# Editing a minibinder against a Lentisphaerota prolyl isomerase

The target is a peptidyl-prolyl cis-trans isomerase from Lentisphaerota, an enzyme of the kind that speeds rotation about the peptide bond preceding proline. The site spans a helical region and a neighbouring patch of strands and loops. Our 63-residue binder meets it with two helices and the loop between them.

Target sequence: MSRLQPQRIPNPKETKPVTSNFATEDKKISYCIGIDIAAKISRLPLRLDLEAFLDAFITIAEGREPKIKQEDFQKTMQAFQQKLEREAGQARSDNAAAGDAYRAKNAARDGVVTTASGLQVEILEPGQGDCPKVDSTVRVHYAGTLIDGTEFDSSYQRGEPAEFPLDRVIPGWTEGLQHLRVGGKARLVIPPELAYGEQGAGPDIGPNATLIFEVELLAIRQ

Starting binder: MTFQEIIKIELEKLDVILDEAEESKTSPKILKDKKHITFFEQILLLIQLAKEFYKEIIKSNKQ

Co-folded model of the target and the binder:
């Protein structure tokens, strides 16, 4: 941090953004960059202790040695990573068990067909037109939920239909939409192996999640 | 490398991580060829970035 000699900044109304007030401009520019960095930090999925964070930043920026030695840094990061791995492992196991139970129960419902892949399809409205092929682009309305009812995606919420090439979606959709005729609606219960598996996807879809979609096929685009 | 050069590289890598997380949050979840990094993956990338930054700082201080 540069220690500029104190020149009192005149009333902001009296100073134009000109180079003649360089020391003041440097301070303003530095502050603005700090705001930008703070906005990036706010996007982190971690709650930070700001006092510790700023102390480390200033220490390093001033060219001083980190207060944490390399051994302790490595231990801290390793412990954090191990904790996260344990939590992910617990979620994988819990979601797998709950999903298996859900799909077993759903498979017994009237109107549900379980395909060879393990996909479960229930035709809610039969439709009249053609079924899409694997290389079709479909125009749909859809809503996706987890087995606990939590909605993770919906074209209805966005207020407009969506279009997807069937060869660029999760395998459960690729297969499932081919059972549906234009004008029809289906409920798809998709095992994780036909979706995002043990990894999950984004903040909403955890590991080994079973996905539930209601899909209206509005059109097939060629 | 100077601190400003090191932090610039660090911030560029952080931007990539943050942008991938934002795309994962806003992208339709059915598209398999879109990157949908999980919370766990995001934190692992941040841990890796922190480890690389620490190494560069220590290396720079030995100059």
């Amino acid at each position: 941090m540069s220690r500029l000699q104190p020149q009192r900044i005149p009333n902001p109304k009296e100073t134009k953004p000109v180079t003649s007030n360089f020391a003041t401009e440097d301070k303003k520019i530095s502050y603005c960059i700090g705001i930008d960095i703070a906005a990036k930090i706010s996007r982190l999925p971690l709650r930070l202790d700001l006092e510790a964070f700023l102390d480390a930043f200033i220490t390093i920026a001033e060219g001083r040695e980190p207060k944490i030695k390399q051994e302790d840094f490595q231990k801290t990061m390793q412990a954090f990573q191990q904790k996260l791995e344990r939590e992910a492992g617990q979620a994988r196991s819990d979601n797998a068990a709950a999903g298996d139970a859900y799909r077993a129960k759903n498979a017994a419902r009237d109107g549900v067909v379980t395909t060879a892949s393990g996909l479960q399809v229930e035709i809610l409205e039969p439709g009249q037109g053609d079924c899409p092929k694997v290389d079709s682009t479909v125009r749909v309305h859809y809503a996706g939920t987890l087995i606990d009812g939590t909605e993770f995606d919906s074209s209805y919420q966005r207020g407009e239909p969506a279009e997807f090439p069937l060869d660029r979606v999760i395998p459960g959709w690729t297969e499932g939409l081919q059972h549906l005729r234009v004008g029809g609606k289906a409920r798809l219960v998709i095992p994780p192996e036909l979706a995002y598996g043990e990894q999950g996807a984004g903040p909403d879809i955890g590991p080994n999640a079973t996905l539930i979609f209601e899909v209206e096929l509005l059109a097939i685009r060629q | 490398m100077t601190f400003q050069e090191i932090i610039k590289i660090e911030l560029e890598k952080l931007d990539v991580i943050l942008d991938e997380a934002e795309e994962s949050k806003t992208s339709p979840k059915i598209l398999k060829d879109k990157k949908h990094i999980t919370f766990f993956e995001q934190i692992l990338l941040l841990i890796q970035l922190a480890k690389e930054f620490y190494k560069e700082i220590i290396k720079s201080n030995k100059q």

All structures and binding effects here are computational predictions, with no experimental measurements behind them. Each variant edits the best binder so far, called the reference, and replaces it only by outperforming it.

## 1. Ile47 to Val

Let's talk about Ile47 to Val. It is predicted to hurt binding badly. In the binder's second helix, Ile47 rests against the target's Met77, Phe80 and Gln81. With valine, the binder can no longer be placed reliably. Valine is just one carbon smaller, which suggests that this largely hydrophobic patch needs the full reach of isoleucine.

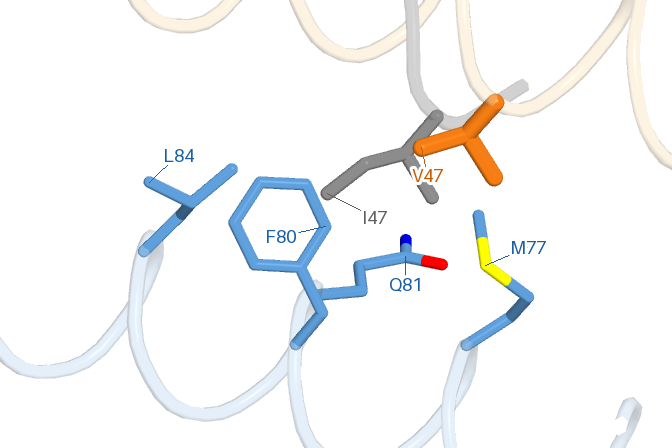
Ile47 to Val beside the target's Met77, Phe80 and Gln81, with the old side chain gray, the new one orange and target residues blue. These views use one predicted model apiece and draw its polar contacts as dashes; the text goes by what most predictions agree on, which may be fewer bonds.

## 2. Phe40 to Lys

With Phe40 changed to Lys, the binder is predicted to hold the target more loosely. The second-helix phenylalanine lies across the target's Leu84, Glu85 and Ala88, while lysine touches only Glu85. The binder's Ile37 and Thr38 also lose contacts with the target's Gly200 to Gly202 stretch. An opposite charge beside Glu85 apparently cannot replace the ring's broad nonpolar face.

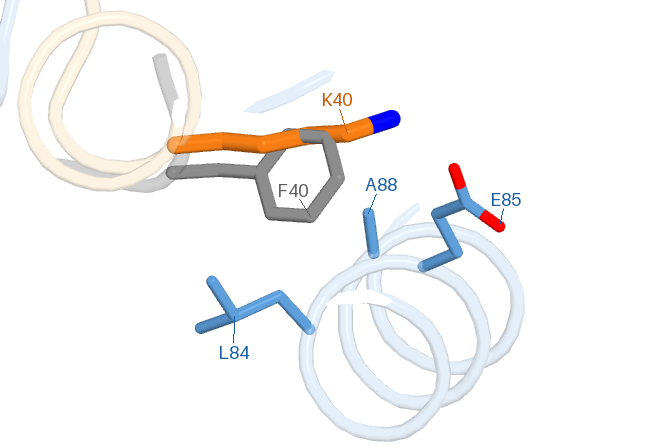
Phe40 to Lys near the target's Leu84, Glu85 and Ala88.

## 3. Gln4 to Leu and Leu31 to Gln

Predicted binding after Gln4 to Leu and Leu31 to Gln is far worse than the reference's, and no dependable complex emerges. Gln4, in the first helix, has no steady target partner. Leu31, in the loop, touches the target's Phe164 and hydrogen-bonds through its backbone to Tyr196. A polar amide may suit that aromatic neighbourhood poorly, but the edits cannot be judged separately.

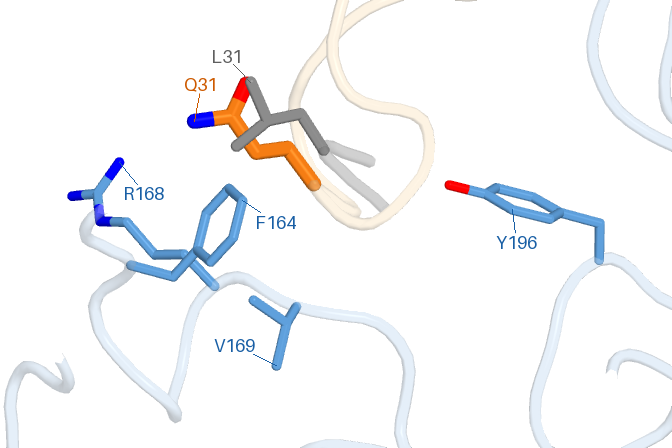
Leu31 to Gln near the target's Phe164, Arg168, Val169 and Tyr196.

## 4. Ile30 to Pro and Leu31 to Gln

The verdict on Ile30 to Pro with Leu31 to Gln: it seems to hurt predicted binding severely, leaving the binder's position uncertain. In the reference loop, Ile30 nestles among the target's Phe164, Val169, Trp173 and Phe213 and forms a backbone hydrogen bond with Ile170. Proline would reshape that fit and restrict the backbone. However, Gln31 also appears in the previous variant, so proline cannot take the blame alone.

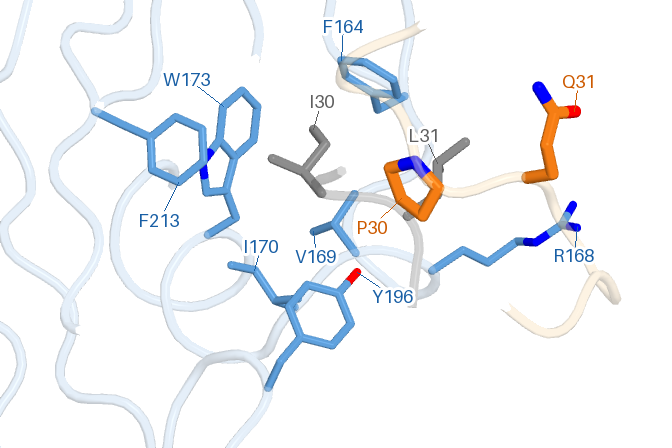
Ile30 to Pro and Leu31 to Gln, laid onto the reference pose near the target's Phe164, Ile170, Trp173 and Tyr196.

## 5. Ile30 to Lys

Next comes Ile30 to Lys, which is predicted to do great harm to binding. This edit tests the loop position by itself, and the binder finds no convincing placement. Isoleucine's pocket on the target is aromatic and hydrophobic, and burying a charge there would mean stripping away its water. The pocket probably wants a well-fitting nonpolar side chain.

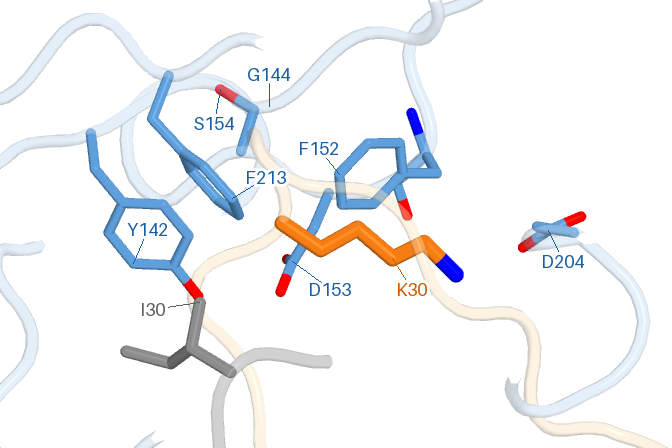
Ile30 to Lys, laid onto the reference pose near the target's Tyr142, Phe152, Asp153 and Phe213.

## 6. Leu31 to Tyr and Phe39 to Leu

Once Leu31 becomes Tyr and Phe39 becomes Leu, the binder is expected to bind much more weakly, with no settled orientation. Tyrosine brings a bulkier group to leucine's place beside the target's Phe164. At the start of the second helix, leucine removes the ring that touches the target's Pro45. Crowding in the loop is plausible, but either edit could be responsible.

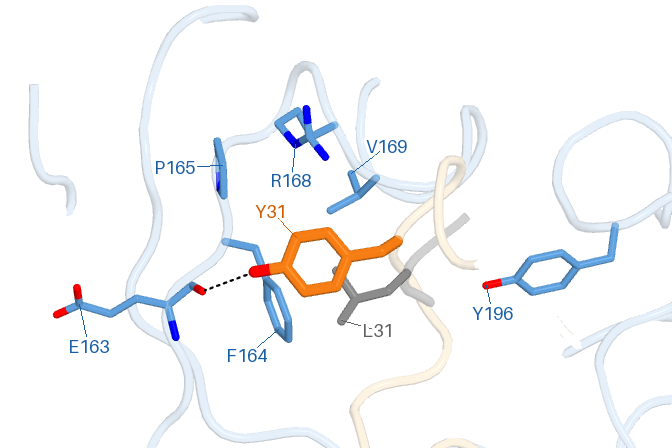
Leu31 to Tyr near the target's Phe164, Pro165 and Tyr196.

## 7. Leu14 to Phe

Computed binding after Leu14 to Phe falls far below the reference's. This first-helix leucine only grazes the target's Leu44, yet the variant yields no trustworthy complex. So faint a contact does not explain the result. The larger ring might crowd the interface or disturb the binder's own core.

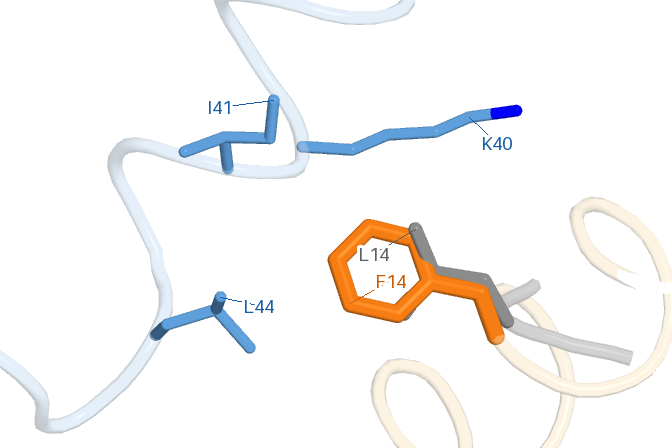
Leu14 to Phe near the target's Lys40, Ile41 and Leu44.

## 8. Thr38 to Val

Our note on Thr38 to Val: it seems very damaging to predicted binding. Thr38 ends the binder's loop, against the target's Gly200 and Ala201, and with valine the docking becomes unreliable. The side chains are similar in shape, which points to the missing hydroxyl. Threonine often caps the start of a helix, though that role is only an inference here.

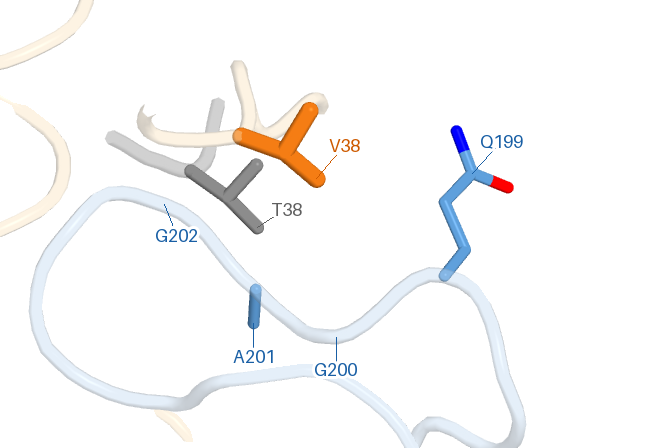
Thr38 to Val near the target's Gln199, Gly200, Ala201 and Gly202.

## 9. Leu31 to Lys and Ile47 to Met

Consider Leu31 to Lys together with Ile47 to Met. The pair sharply weakens predicted binding and leaves the complex unresolved. Lysine puts a charge where leucine meets the target's Phe164. Methionine offers a flexible, unbranched chain where isoleucine fits against the target's Met77 and Phe80. Both could spoil a nonpolar fit, and their shares are unknown.

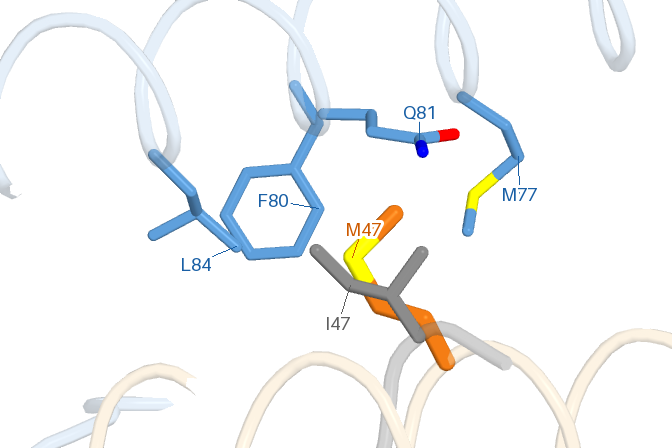
Ile47 to Met near the target's Met77, Phe80, Gln81 and Leu84.

## 10. Lys32 to Glu

With Lys32 changed to Glu, the binder is predicted to bind far more loosely and has no clear resting place. The loop lysine runs along the target's Arg168, Val169 and Ile170, with a backbone hydrogen bond to Arg168. Glutamate might look attractive beside arginine, but the binder's Asp33 already forms that salt bridge. Losing lysine's long aliphatic stem, or adding acid near the target's Asp167, may be the cost.

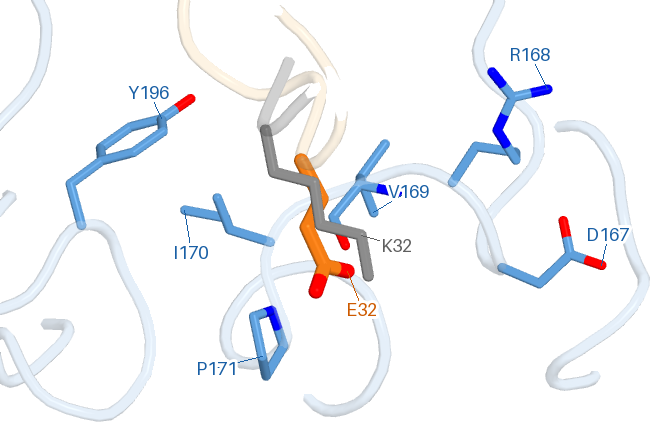
Lys32 to Glu near the target's Asp167, Arg168, Val169 and Ile170.

## 11. Lys29 to Glu and Ile47 to His

Modelled binding after Lys29 to Glu and Ile47 to His is much poorer than the reference's, with no credible arrangement of the chains. Loop residue Lys29 lies against the target's Phe152 and Ile205, its backbone hydrogen-bonding to Asp153 and Tyr196. Glutamate could be repelled by Asp153, while histidine brings a polar ring to isoleucine's hydrophobic patch. Neither explanation is tested alone.

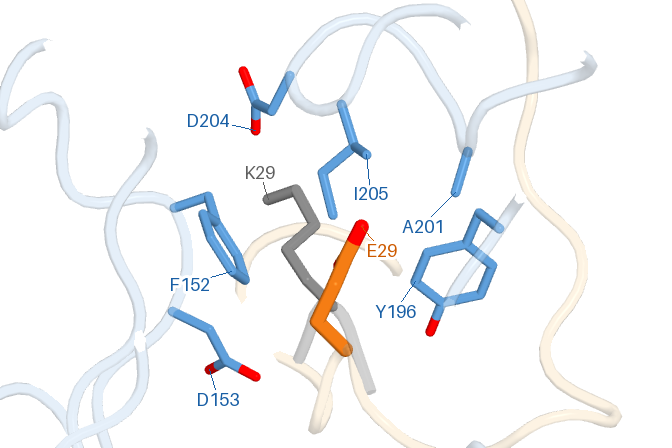
Lys29 to Glu near the target's Phe152, Asp153, Tyr196 and Ile205.

## 12. Phe3 to Asn and Asn61 to Gln

The verdict on Phe3 to Asn with Asn61 to Gln: it seems to help predicted binding. Near the binder's N-terminus, Phe3 covers the target's Phe57, Ile60 and Ala61. Asparagine keeps contact with Ile60 and hydrogen-bonds to its backbone. Near the C-terminus, Asn61 only brushes the target, whereas the longer glutamine bonds to the target's Arg64 backbone and touches Glu65.

The binder's Gln4 also gains a hydrogen bond to the target's Ala61 backbone, and its Ile7 settles against Ile60 and Ala61. Its Lys32 loses the target's Ile170, and its Thr38 loses Gly200 and Ala201. Amides seem to suit the exposed backbone here, though the credit belongs to the pair. Both edits enter the reference.

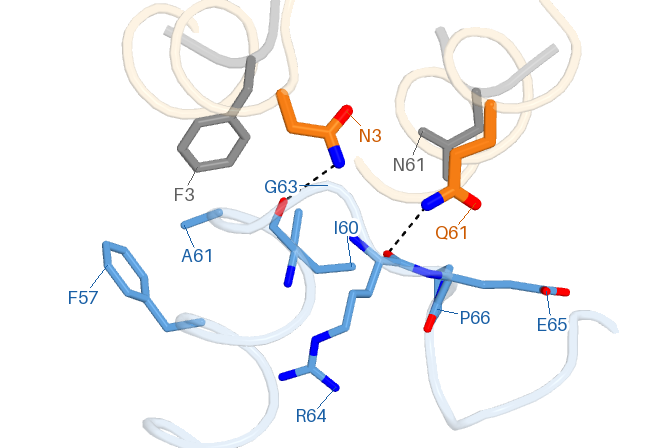
Phe3 to Asn and Asn61 to Gln near the target's Ile60, Ala61, Arg64 and Glu65.

## 13. Asp19 to Ile and Gln42 to Tyr

Now take Asp19 to Ile with Gln42 to Tyr. They are predicted to hurt binding heavily, and the binder's placement becomes doubtful. Isoleucine cannot make the first-helix aspartate's salt bridge to the target's Arg43. In the second helix, tyrosine adds bulk where glutamine touches the target's Pro45. Lost charge pairing, crowding or both could explain the drop.

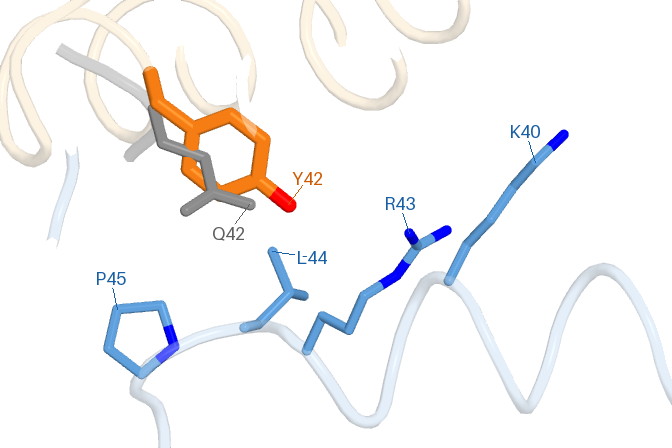
Gln42 to Tyr near the target's Lys40, Arg43, Leu44 and Pro45.

## 14. Phe53 to Tyr

Once Phe53 becomes Tyr, the binder is expected to bind less tightly. The second-helix phenylalanine leans on the target's Ile60, which tyrosine only skims. The added hydroxyl probably sits poorly in this nonpolar spot. The binder's Thr38 regains the target's Gly200 and Ala201, but the reference still stands.

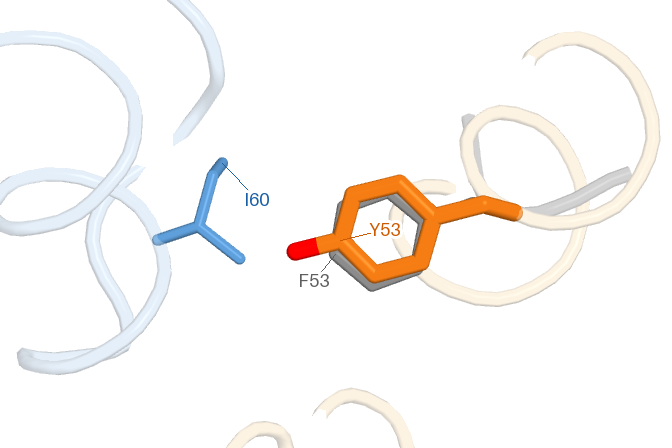
Phe53 to Tyr beside the target's Ile60.

## 15. Leu18 to Glu

Predicted binding after Leu18 to Glu is far worse than the reference's. The first-helix leucine touches the target's Lys40, Arg43 and Leu44, with a backbone hydrogen bond to Arg43. Glutamate trades all this for a salt bridge to Arg43. Meanwhile, the binder's Asp19 loses its own bridge to that arginine, and its Leu46 leaves the target's Pro45. The edit appears merely to relocate a salt bridge while sacrificing nonpolar contact.

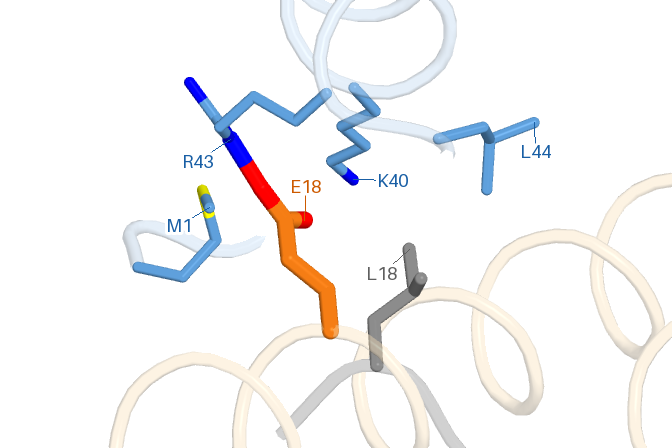
Leu18 to Glu near the target's Lys40, Arg43 and Leu44.

## 16. Phe39 to Val

Our note on Phe39 to Val: it seems to improve predicted binding. At the head of the second helix, phenylalanine touches the target's Pro45, while valine meets Pro203 instead. The binder's Thr38 returns to the target's Gly200 and Ala201, although its Leu18 loses the target's Leu44. A compact side chain may let this corner settle against the Pro203 loop. Valine is carried forward.

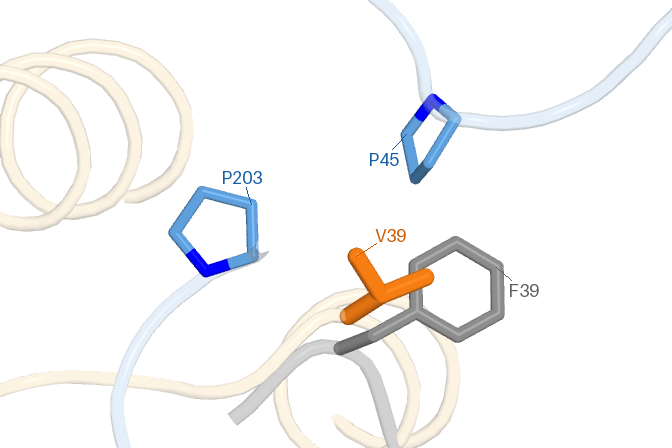
Phe39 to Val with the target's Pro45 and Pro203.

## 17. Ile43 to Lys

Let's look at Ile43 to Lys. It is predicted to help binding, and it joins the reference. In the second helix, isoleucine contacts the target's Pro45, Leu46, Phe80 and Leu84. Lysine keeps all but Phe80, and the binder's Leu46 gains contact with the target's Leu46. Lysine's stem may cover this surface while its charge stays in water, but the contacts do not fully explain the gain.

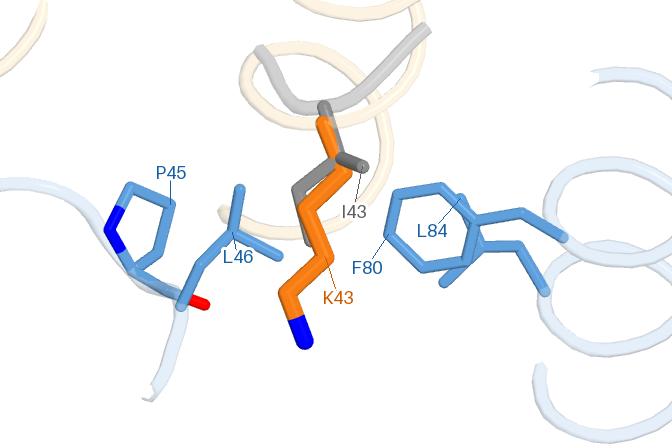
Ile43 to Lys near the target's Pro45, Leu46, Phe80 and Leu84.

## The resulting design

The best design is variant 17, which carries Phe3 to Asn, Phe39 to Val, Ile43 to Lys and Asn61 to Gln. Its predicted binding is far better than the starting binder's, and its interface is modelled with confidence.

Final binder: MTNQEIIKIELEKLDVILDEAEESKTSPKILKDKKHITVFEQKLLLIQLAKEFYKEIIKSQKQ

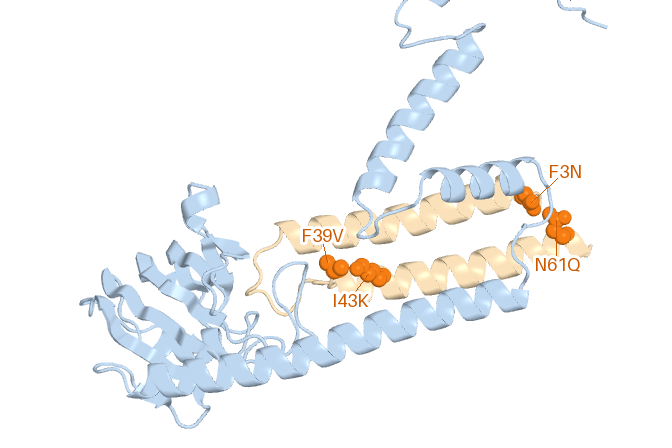
The final complex, with the target pale blue, the binder pale orange and side chains that differ from the start as orange spheres.

## What this target wants

The predictions favor a binder loop that seats Ile30 in the target's hydrophobic pocket of Phe164, Val169, Trp173 and Phe213. Around it, they favor keeping the binder's Lys32 and Thr38. Its Lys29 and Leu31 also look worth preserving, although they change only in paired edits.

On the binder's helices, the predictions favor closely fitted nonpolar side chains: Leu18 by the target's Lys40 and Arg43, Phe40 over Leu84 and Ala88, Ile47 against Met77 and Phe80, and Phe53 beside Ile60. Gains come from a compact valine at binder position 39, a long lysine at 43, and paired amides at 3 and 61 that reach the target's backbone.

The predictions argue against putting charge at binder positions 18, 30 or 40, or reversing it at 32. They also discourage shrinking Ile47, enlarging Leu14, removing Thr38's hydroxyl or adding one to Phe53. At this site, even a conservative edit can cost much of the predicted binding.